The target is a bacterial DUF1902 domain-containing protein, possibly a single domain of it, and the binder is a nanobody of 121 residues. The site spans a helix, adjoining strands and their loops, mixing hydrophobic and charged side chains. All structures and effects on binding here are a computer model's estimates, and none is measured.

Target sequence: MEYIIKINWDNEAGVWIATSDDIRGLVLESGSIDALMERVRYAVPDLLQENNQIPHNQTTLHFCAEKSERMYA

Starting nanobody: QVQLQESGGGLVQPGGSLRLSCAASGRISSRDDMSWFRQAPGKEREFVAVAFGSGGFTFYADSVQGRFTVSRDDAKNTVYLQMNSLKPEDTAVYYCAIVPFDSSIFEPKYWGQGTQVTVSS

In silico complex, binder last:
Amino acid sequence: MEYIIKINWDNEAGVWIATSDDIRGLVLESGSIDALMERVRYAVPDLLQENNQIPHNQTTLHFCAEKSERMYA
Amino acid sequence: QVQLQESGGGLVQPGGSLRLSCAASGRISSRDDMSWFRQAPGKEREFVAVAFGSGGFTFYADSVQGRFTVSRDDAKNTVYLQMNSLKPEDTAVYYCAIVPFDSSIFEPKYWGQGTQVTVSS
Repeated sequence: MEYIIKINWDNEAGVWIATSDDIRGLVLESGSIDALMERVRYAVPDLLQENNQIPHNQTTLHFCAEKSERMYA
Repeated sequence: QVQLQESGGGLVQPGGSLRLSCAASGRISSRDDMSWFRQAPGKEREFVAVAFGSGGFTFYADSVQGRFTVSRDDAKNTVYLQMNSLKPEDTAVYYCAIVPFDSSIFEPKYWGQGTQVTVSS
């Protein structure tokens, strides 16, 4: 089973935010992508169990990170 | 500067319960994680549990999963560790720790002085 984790930069708050359409209730922030991915790895198992999203024999987290920056014209 | 003060340690029989508290003072952010580590005699300090600053999530070492519950009260800058079904192997000095929200949960920046927990008949 593969779960997609979206990581987006929030320009106003100055933090990375992790969410997932595949995992109900996953919302995490961190100041770095590495720290964020680590926290997601440790939060997901309890969320899946709480949501009755029964894990299969193998679970994969697929991280997709995006950041948009405006450049000078 | 951050100061951490643990309390609630003591002597308890196997199968018993204890509740540890740790009050934090100084410059701390609600985004930072609040965690517990422990060190048994002759062993290295090991991770026990963490209450994330973000999202309300918790995570536990395998050895304590299902027996220990970590929680935090951000209004009081306090983290708690409820320890149930205690075993002699849980005997250790328990340390409160603060992990910056941009760092690994295994790399705390600030440490308390520790509180002794002894599980013995």

Numbering runs sequentially along each chain rather than by an antibody scheme. Substitutions are always in the binder, and each mutant is compared with the parent sequence, the best design so far.

The nanobody starts out using all three binding loops. In CDR1, Arg31 and Asp33 form salt bridges with target Glu29 and Arg39, respectively. CDR2 lays Phe52, Phe57 and Phe59 over a surface that includes target Leu28, Tyr42 and Leu47. CDR3 runs from target Ser30 to the helix, making several hydrogen bonds.

What does Phe57Tyr/Thr58Ser/Pro100Val/Asp102Ser do?

Prediction: Binding is reduced. Tyr57 gains hydrogen bonds to the backbone of target Gly25 and Val27 but loses contact with Leu26, while Ser102 gives up a backbone hydrogen bond to target Ser32. Ser58 still grazes target Asp46, and Val100 keeps the backbone bond to target Arg39. The losses may outweigh the new bonds.

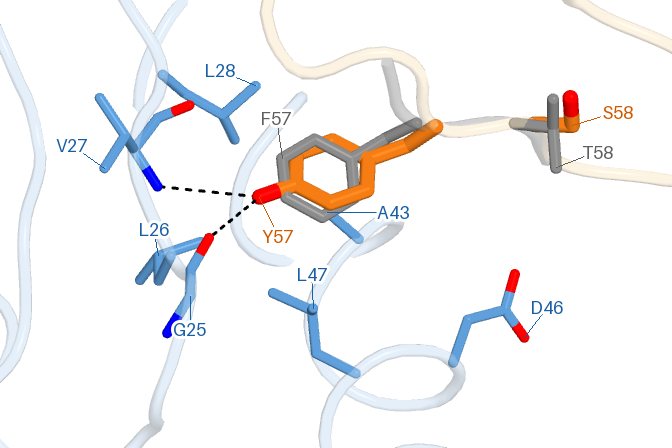
Phe57Tyr/Thr58Ser near target Gly25, Val27 and Asp46, with old side chains gray, new ones orange and target residues blue. Dashes in these pictures mark polar contacts in a single prediction; only those that persist from model to model count as bonds in the text.

How does Phe101Tyr/Ile105Ser, both in CDR3, fare?

Prediction: Affinity drops sharply, and the model cannot place the mutant reliably. In the parent, Phe101 rests against target Val15, Ser30 and Gly31, and Ile105 against target Arg39 and Tyr42. Small, polar serine probably cannot cover the helix as isoleucine does.

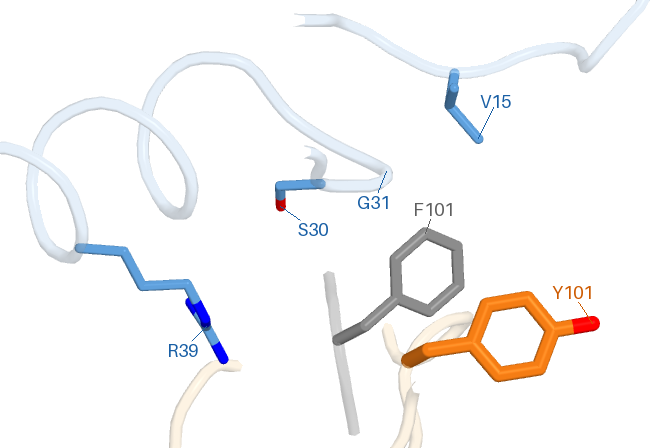
Phe101Tyr, overlaid on the parent's pose, near target Val15 and Ser30.

What follows from Phe52Glu/Ser54Arg/Pro100Tyr/Phe106Trp?

Prediction: Binding is greatly reduced, with no dependable pose. The parent's Phe52 lies against target Leu28 and Arg39, and glutamate would put a charge beside that leucine. Larger rings at 100 and 106 might also crowd the helix. The effect of Arg54 cannot be separated from these.

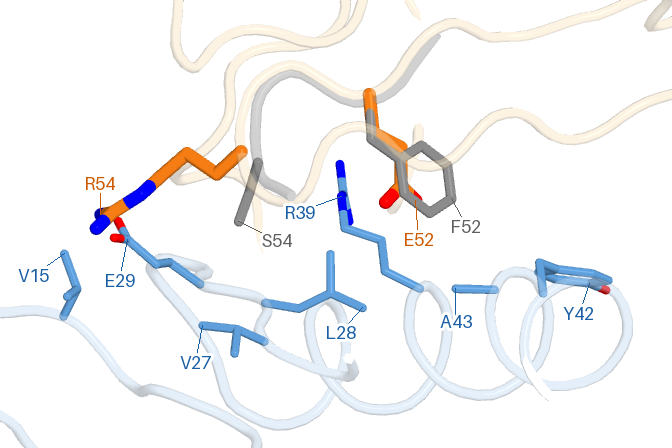
Ser54Arg and Phe52Glu, overlaid on the parent's pose, near target Leu28, Glu29 and Arg39.

What happens with Ser54Asn/Phe101Lys?

Prediction: Affinity decreases. Asn54 only brushes target Val27 and Leu28, losing serine's hydrogen bond to the backbone of target Glu29. Lys101 makes backbone hydrogen bonds to target Ser30 and Arg39 but loses the ring's packing, and binder Asp102 trades its bond to target Ser32 for bonds to Ser30 and Gly31. Weaker contact at 54, or a positive charge near target Arg39, could be responsible.

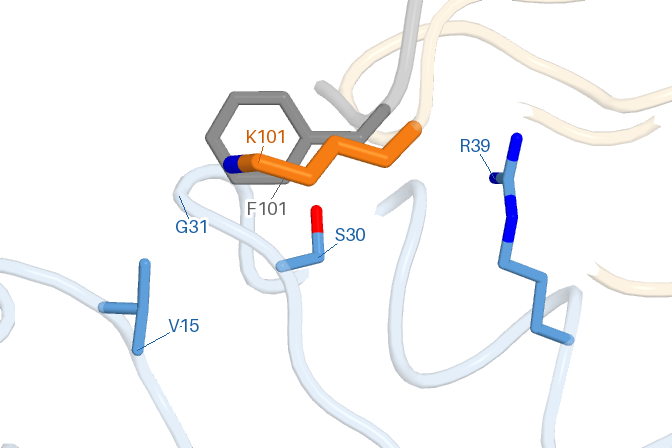
Phe101Lys near target Val15, Ser30 and Arg39.

How does Phe59Met/Ser104Ala compare with the parent?

Prediction: Binding is much reduced, and the mutant's placement is uncertain. Methionine replaces a ring that lies against target Tyr42, and alanine lacks the hydroxyl with which Ser104 bonds to target Glu38. Either could loosen the hold on the helix.

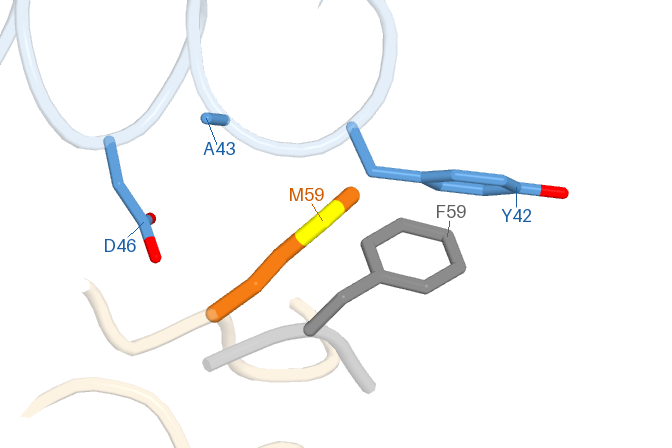
Phe59Met near target Tyr42, Ala43 and Asp46.

What is the effect of Phe101Tyr/Phe106Asn?

Prediction: Binding is reduced. Tyr101 keeps the contacts with target Ser30 and Gly31 but loses Val15, which binder Arg31 now meets, along with target Glu29. Asn106 merely skims target Glu38 and Tyr42, where Phe106 sat against the tyrosine. Since a pose survives with Tyr101, Ile105Ser becomes the likelier cause of the earlier collapse.

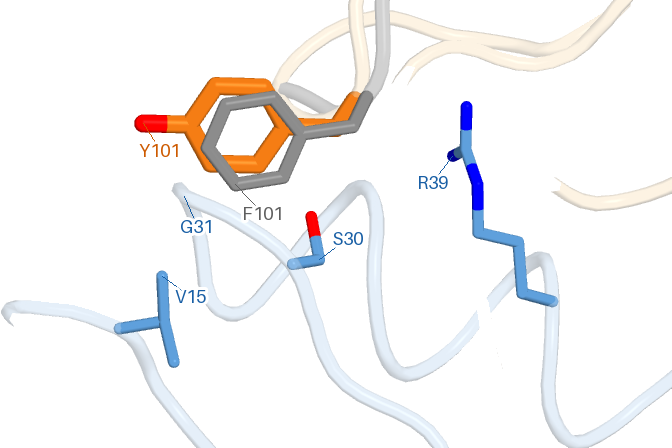
Phe101Tyr near target Val15, Ser30 and Gly31.

What about Phe57Arg/Phe101Tyr?

Prediction: Affinity falls steeply, and no convincing complex emerges. The parent's Phe57 sits among target Leu26, Leu28, Ala43 and Leu47. Burying a charge in such a hydrophobic patch is costly, so Arg57 is the stronger suspect.

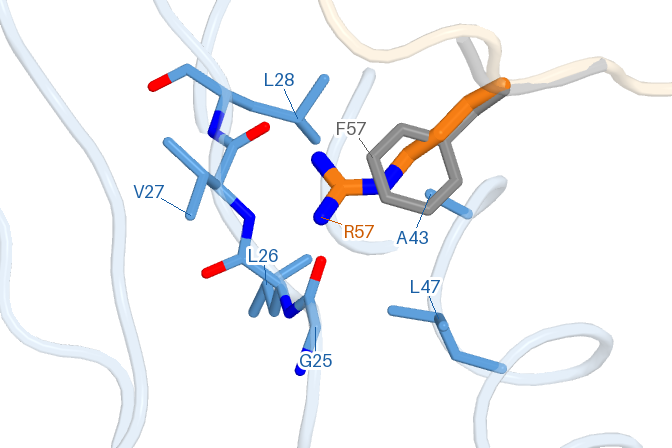
Phe57Arg, overlaid on the parent's pose, near target Leu26, Leu28 and Leu47.

Where does Phe59Met/Phe106Tyr leave the design?

Prediction: Binding is severely reduced, with no trustworthy pose. Both original rings contact target Tyr42. Both mutants with Met59 lose their pose, suggesting that a flexible chain is a poor replacement for a ring there, although the added hydroxyl at 106 may contribute.

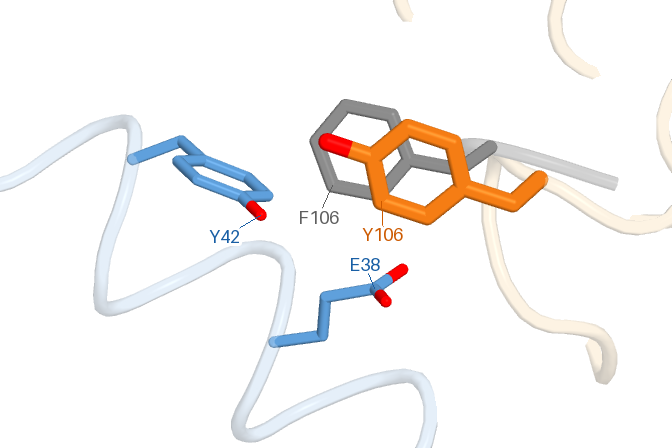
Phe106Tyr near target Glu38 and Tyr42.

What does Ser54His/Asp102His bring?

Prediction: A large decrease in affinity results, and the binder's position is unresolved. In the parent, Ser54 hydrogen-bonds to the backbone of target Glu29, and Asp102 lies against target Gly31. A rigid imidazole may fit poorly so close to the target's backbone at either spot.

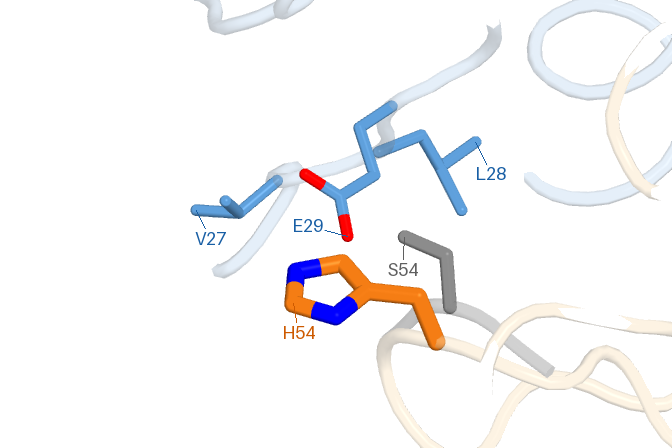
Ser54His near target Val27, Leu28 and Glu29.

How does the binder respond to Arg31Leu/Asp33Val/Gly55Asp/Ser103Ala?

Prediction: Binding is strongly reduced, and the model settles on no clear arrangement. Leucine and valine cannot form the CDR1 salt bridges to target Glu29 and Arg39, a plausible cause. Asp55 also adds charge where glycine grazed target Val27, and Ala103 alters a residue with a backbone bond to target Arg39.

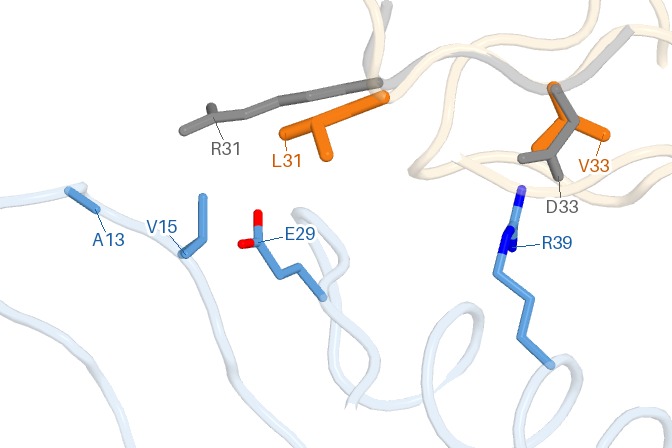
Arg31Leu and Asp33Val, overlaid on the parent's pose, near target Glu29 and Arg39.

What comes of Asp33Ser/Phe52Ser/Ser54Asp/Phe57Met?

Prediction: Affinity decreases greatly, leaving no credible pose. The mutant removes the acid paired with target Arg39 and two rings that cover target Leu28, and it puts a negative charge near target Glu29. Any of these could be enough.

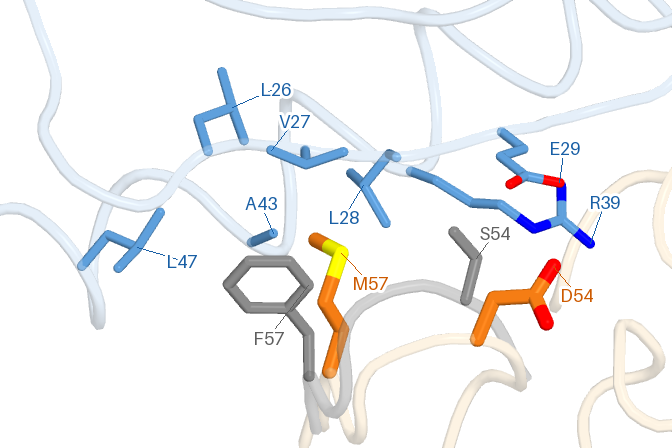
Phe57Met and Ser54Asp, overlaid on the parent's pose, near target Leu28, Glu29 and Leu47.

What would Asp33Glu/Phe106Leu do?

Prediction: Binding is sharply reduced, and the complex is poorly defined. Glutamate keeps the charge that pairs with target Arg39 but is one carbon longer, while leucine offers target Tyr42 a hydrophobic group without a flat face. Shape may therefore matter as much as chemical class.

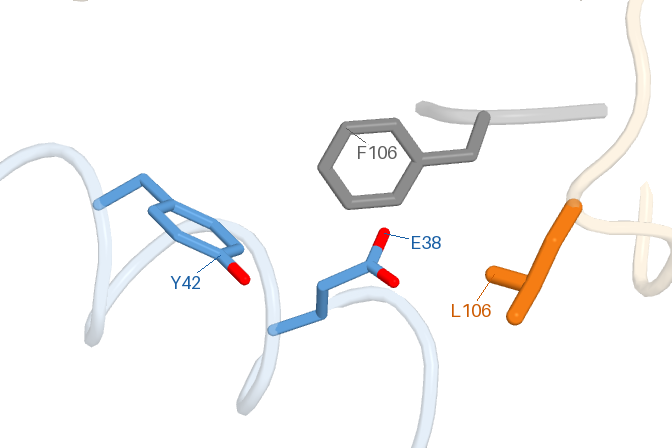
Phe106Leu, overlaid on the parent's pose, near target Glu38 and Tyr42.

How does Ser54Arg/Phe57His/Phe59His/Pro100Gly turn out?

Prediction: Binding is improved, and this mutant becomes the parent sequence. Arg54 replaces serine's bond to the target backbone with a salt bridge to target Glu29 and lies along Val27. His57 keeps all of phenylalanine's hydrophobic contacts, including the one with target Leu26 that Tyr57 lost, and adds hydrogen bonds to the backbone of target Gly25 and Val27. His59 stays against target Tyr42 and bonds to its backbone, while Gly100 preserves the bond to target Arg39.

Elsewhere, binder Arg31 gains packing with target Glu29, binder Phe52 reaches target Ala43, and binder Asp102 bonds to target Gly31 instead of Ser32. The histidines seem to suit this surface because they can both pack and hydrogen-bond, but no single substitution can take the credit.

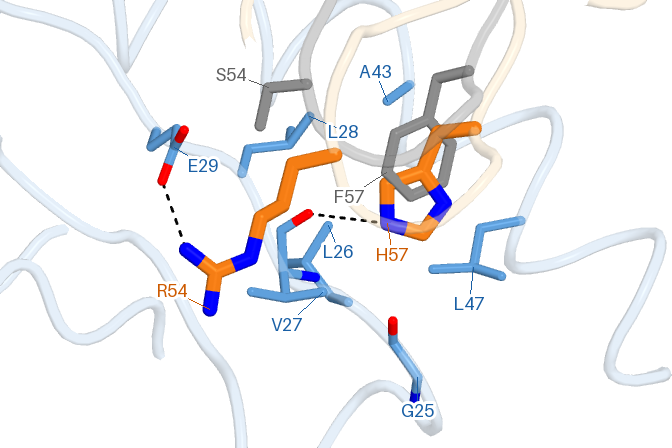
Phe57His and Ser54Arg near target Gly25, Val27, Leu28 and Glu29.

What does Val99Ile/Phe101His change?

Prediction: Affinity increases, and both substitutions pass into the parent sequence. Ile99, like valine, only grazes target Arg39. His101 gives up the packing against target Val15 and Glu29 to Gly31, keeps the backbone bond to Ser30 and adds a backbone-to-backbone bond with Gly31. The smaller ring may let the loop settle closer, though Ile99 could also help.

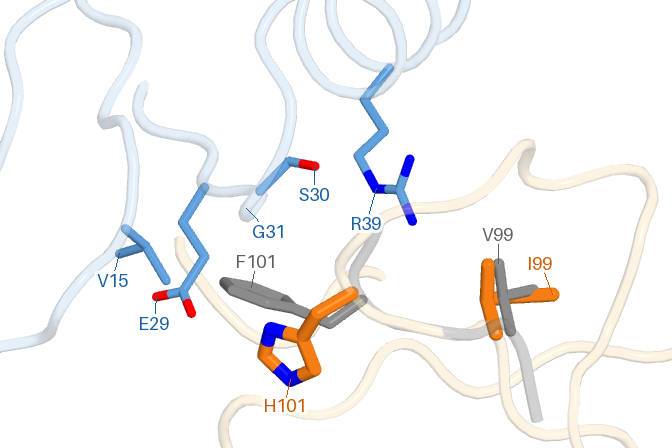
Phe101His and Val99Ile near target Ser30, Gly31 and Arg39.

What is the result of Asp33Gln/Arg54Ile/Asp102Ser/Ile105His?

Prediction: Binding is greatly reduced, with no reliable placement. Gln33 and Ile54 remove the charges paired with target Arg39 and Glu29. Ser102 replaces an acid bonded to the backbone of target Gly31, and His105 puts a polar ring where isoleucine meets the helix. The lost salt bridges are a likely part of the cause.

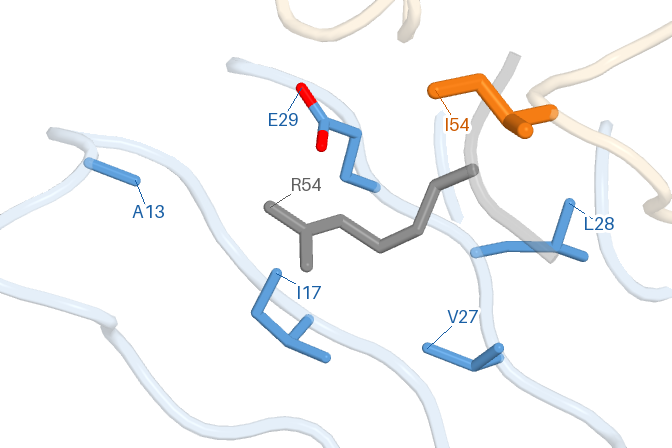
Arg54Ile, overlaid on the parent's pose, near target Ile17, Val27 and Glu29.

How does His59Phe/Ser103Gly/Ser104Thr/Ile105Pro perform?

Prediction: Affinity drops steeply, and the pose is in doubt. Phe59 cannot make histidine's hydrogen bond to target Tyr42. The other substitutions alter the stretch that bonds to target Glu38 and Arg39. Proline has no backbone NH, so it may break the bond between residue 105 and target Glu38.

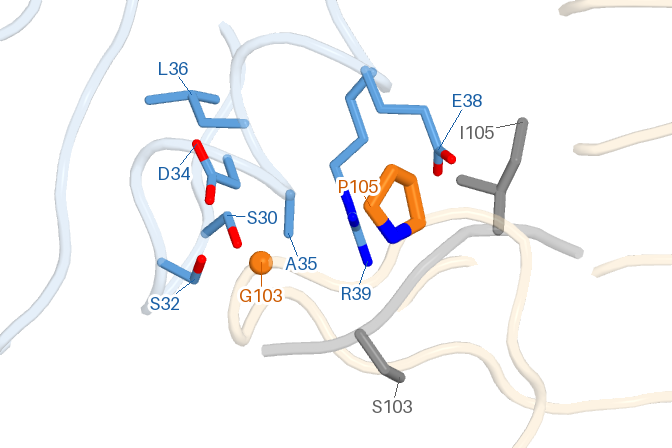
Ile105Pro and Ser103Gly, overlaid on the parent's pose, near target Ala35, Glu38 and Arg39.

What happens with Gly55Arg/His59Phe/His101Tyr/Phe106Tyr?

Prediction: Binding is much reduced, and the model finds no firm fit. Both histidines, which bond to the target backbone in the parent, give way to larger rings. Phe59 and Tyr101 each allowed a pose before, so suspicion falls more on bulky Arg55 near target Val27, or on Tyr106 beside target Glu38 and Tyr42.

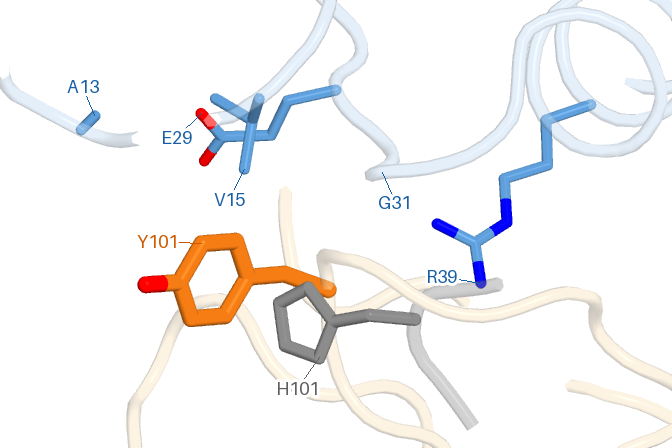
His101Tyr near target Val15, Glu29 and Gly31.

What does Asp33Thr/Ile99Tyr/Gly100Leu/Ser103Asn do?

Prediction: Affinity decreases greatly, with no well-supported complex. All four parent residues meet target Arg39: Asp33 by a salt bridge, Gly100 and Ser103 by backbone bonds, and Ile99 only lightly. Removing the charge while adding bulk probably leaves that arginine poorly accommodated.

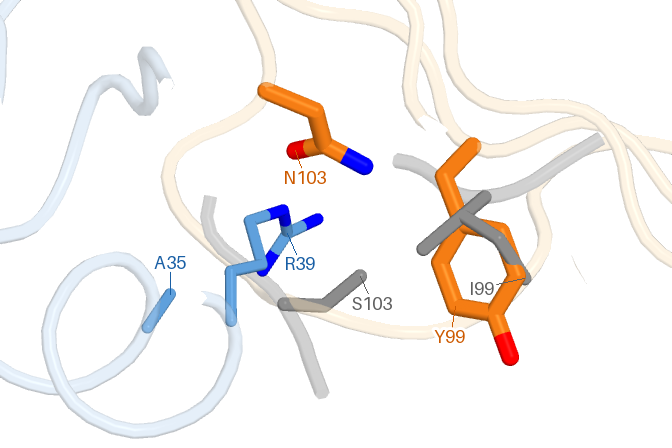
Ile99Tyr and Ser103Asn, overlaid on the parent's pose, near target Ala35 and Arg39.

The best design overall carries Ser54Arg/Phe57His/Phe59His/Val99Ile/Pro100Gly/Phe101His. Its predicted binding is greatly improved over the start, although its modelled interface is only moderately confident.

Final nanobody: QVQLQESGGGLVQPGGSLRLSCAASGRISSRDDMSWFRQAPGKEREFVAVAFGRGGHTHYADSVQGRFTVSRDDAKNTVYLQMNSLKPEDTAVYYCAIIGHDSSIFEPKYWGQGTQVTVSS

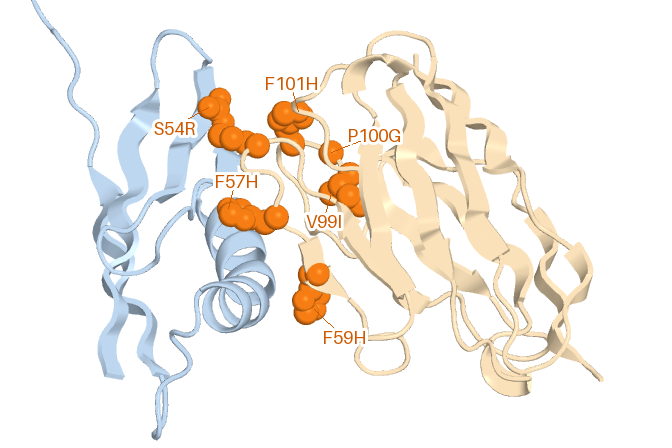
The final complex, with the target pale blue, the binder pale orange and side chains that differ from the start as orange spheres.

The predictions favor a binder that complements the target's charges, with Asp33 facing target Arg39, and Arg31 and Arg54 facing target Glu29. They favor rings over the hydrophobic surface: Phe52 against target Leu28, His57 among target Leu26, Leu28, Ala43 and Leu47, and His59 and Phe106 against target Tyr42, with the histidines also bonding to the target backbone. In CDR3, the favored arrangement has Gly100 and Ser103 bonded to target Arg39, His101 and Asp102 along target Ser30 and Gly31, a hydroxyl at 104 for target Glu38, and hydrophobic Ile105 on the helix.

The predictions argue against replacing Asp33, putting charge at 52 or 57, losing the rings at 59 and 106, making 105 polar or proline, and crowding target Arg39. Each warning is an inference, because every mutant changes at least two positions.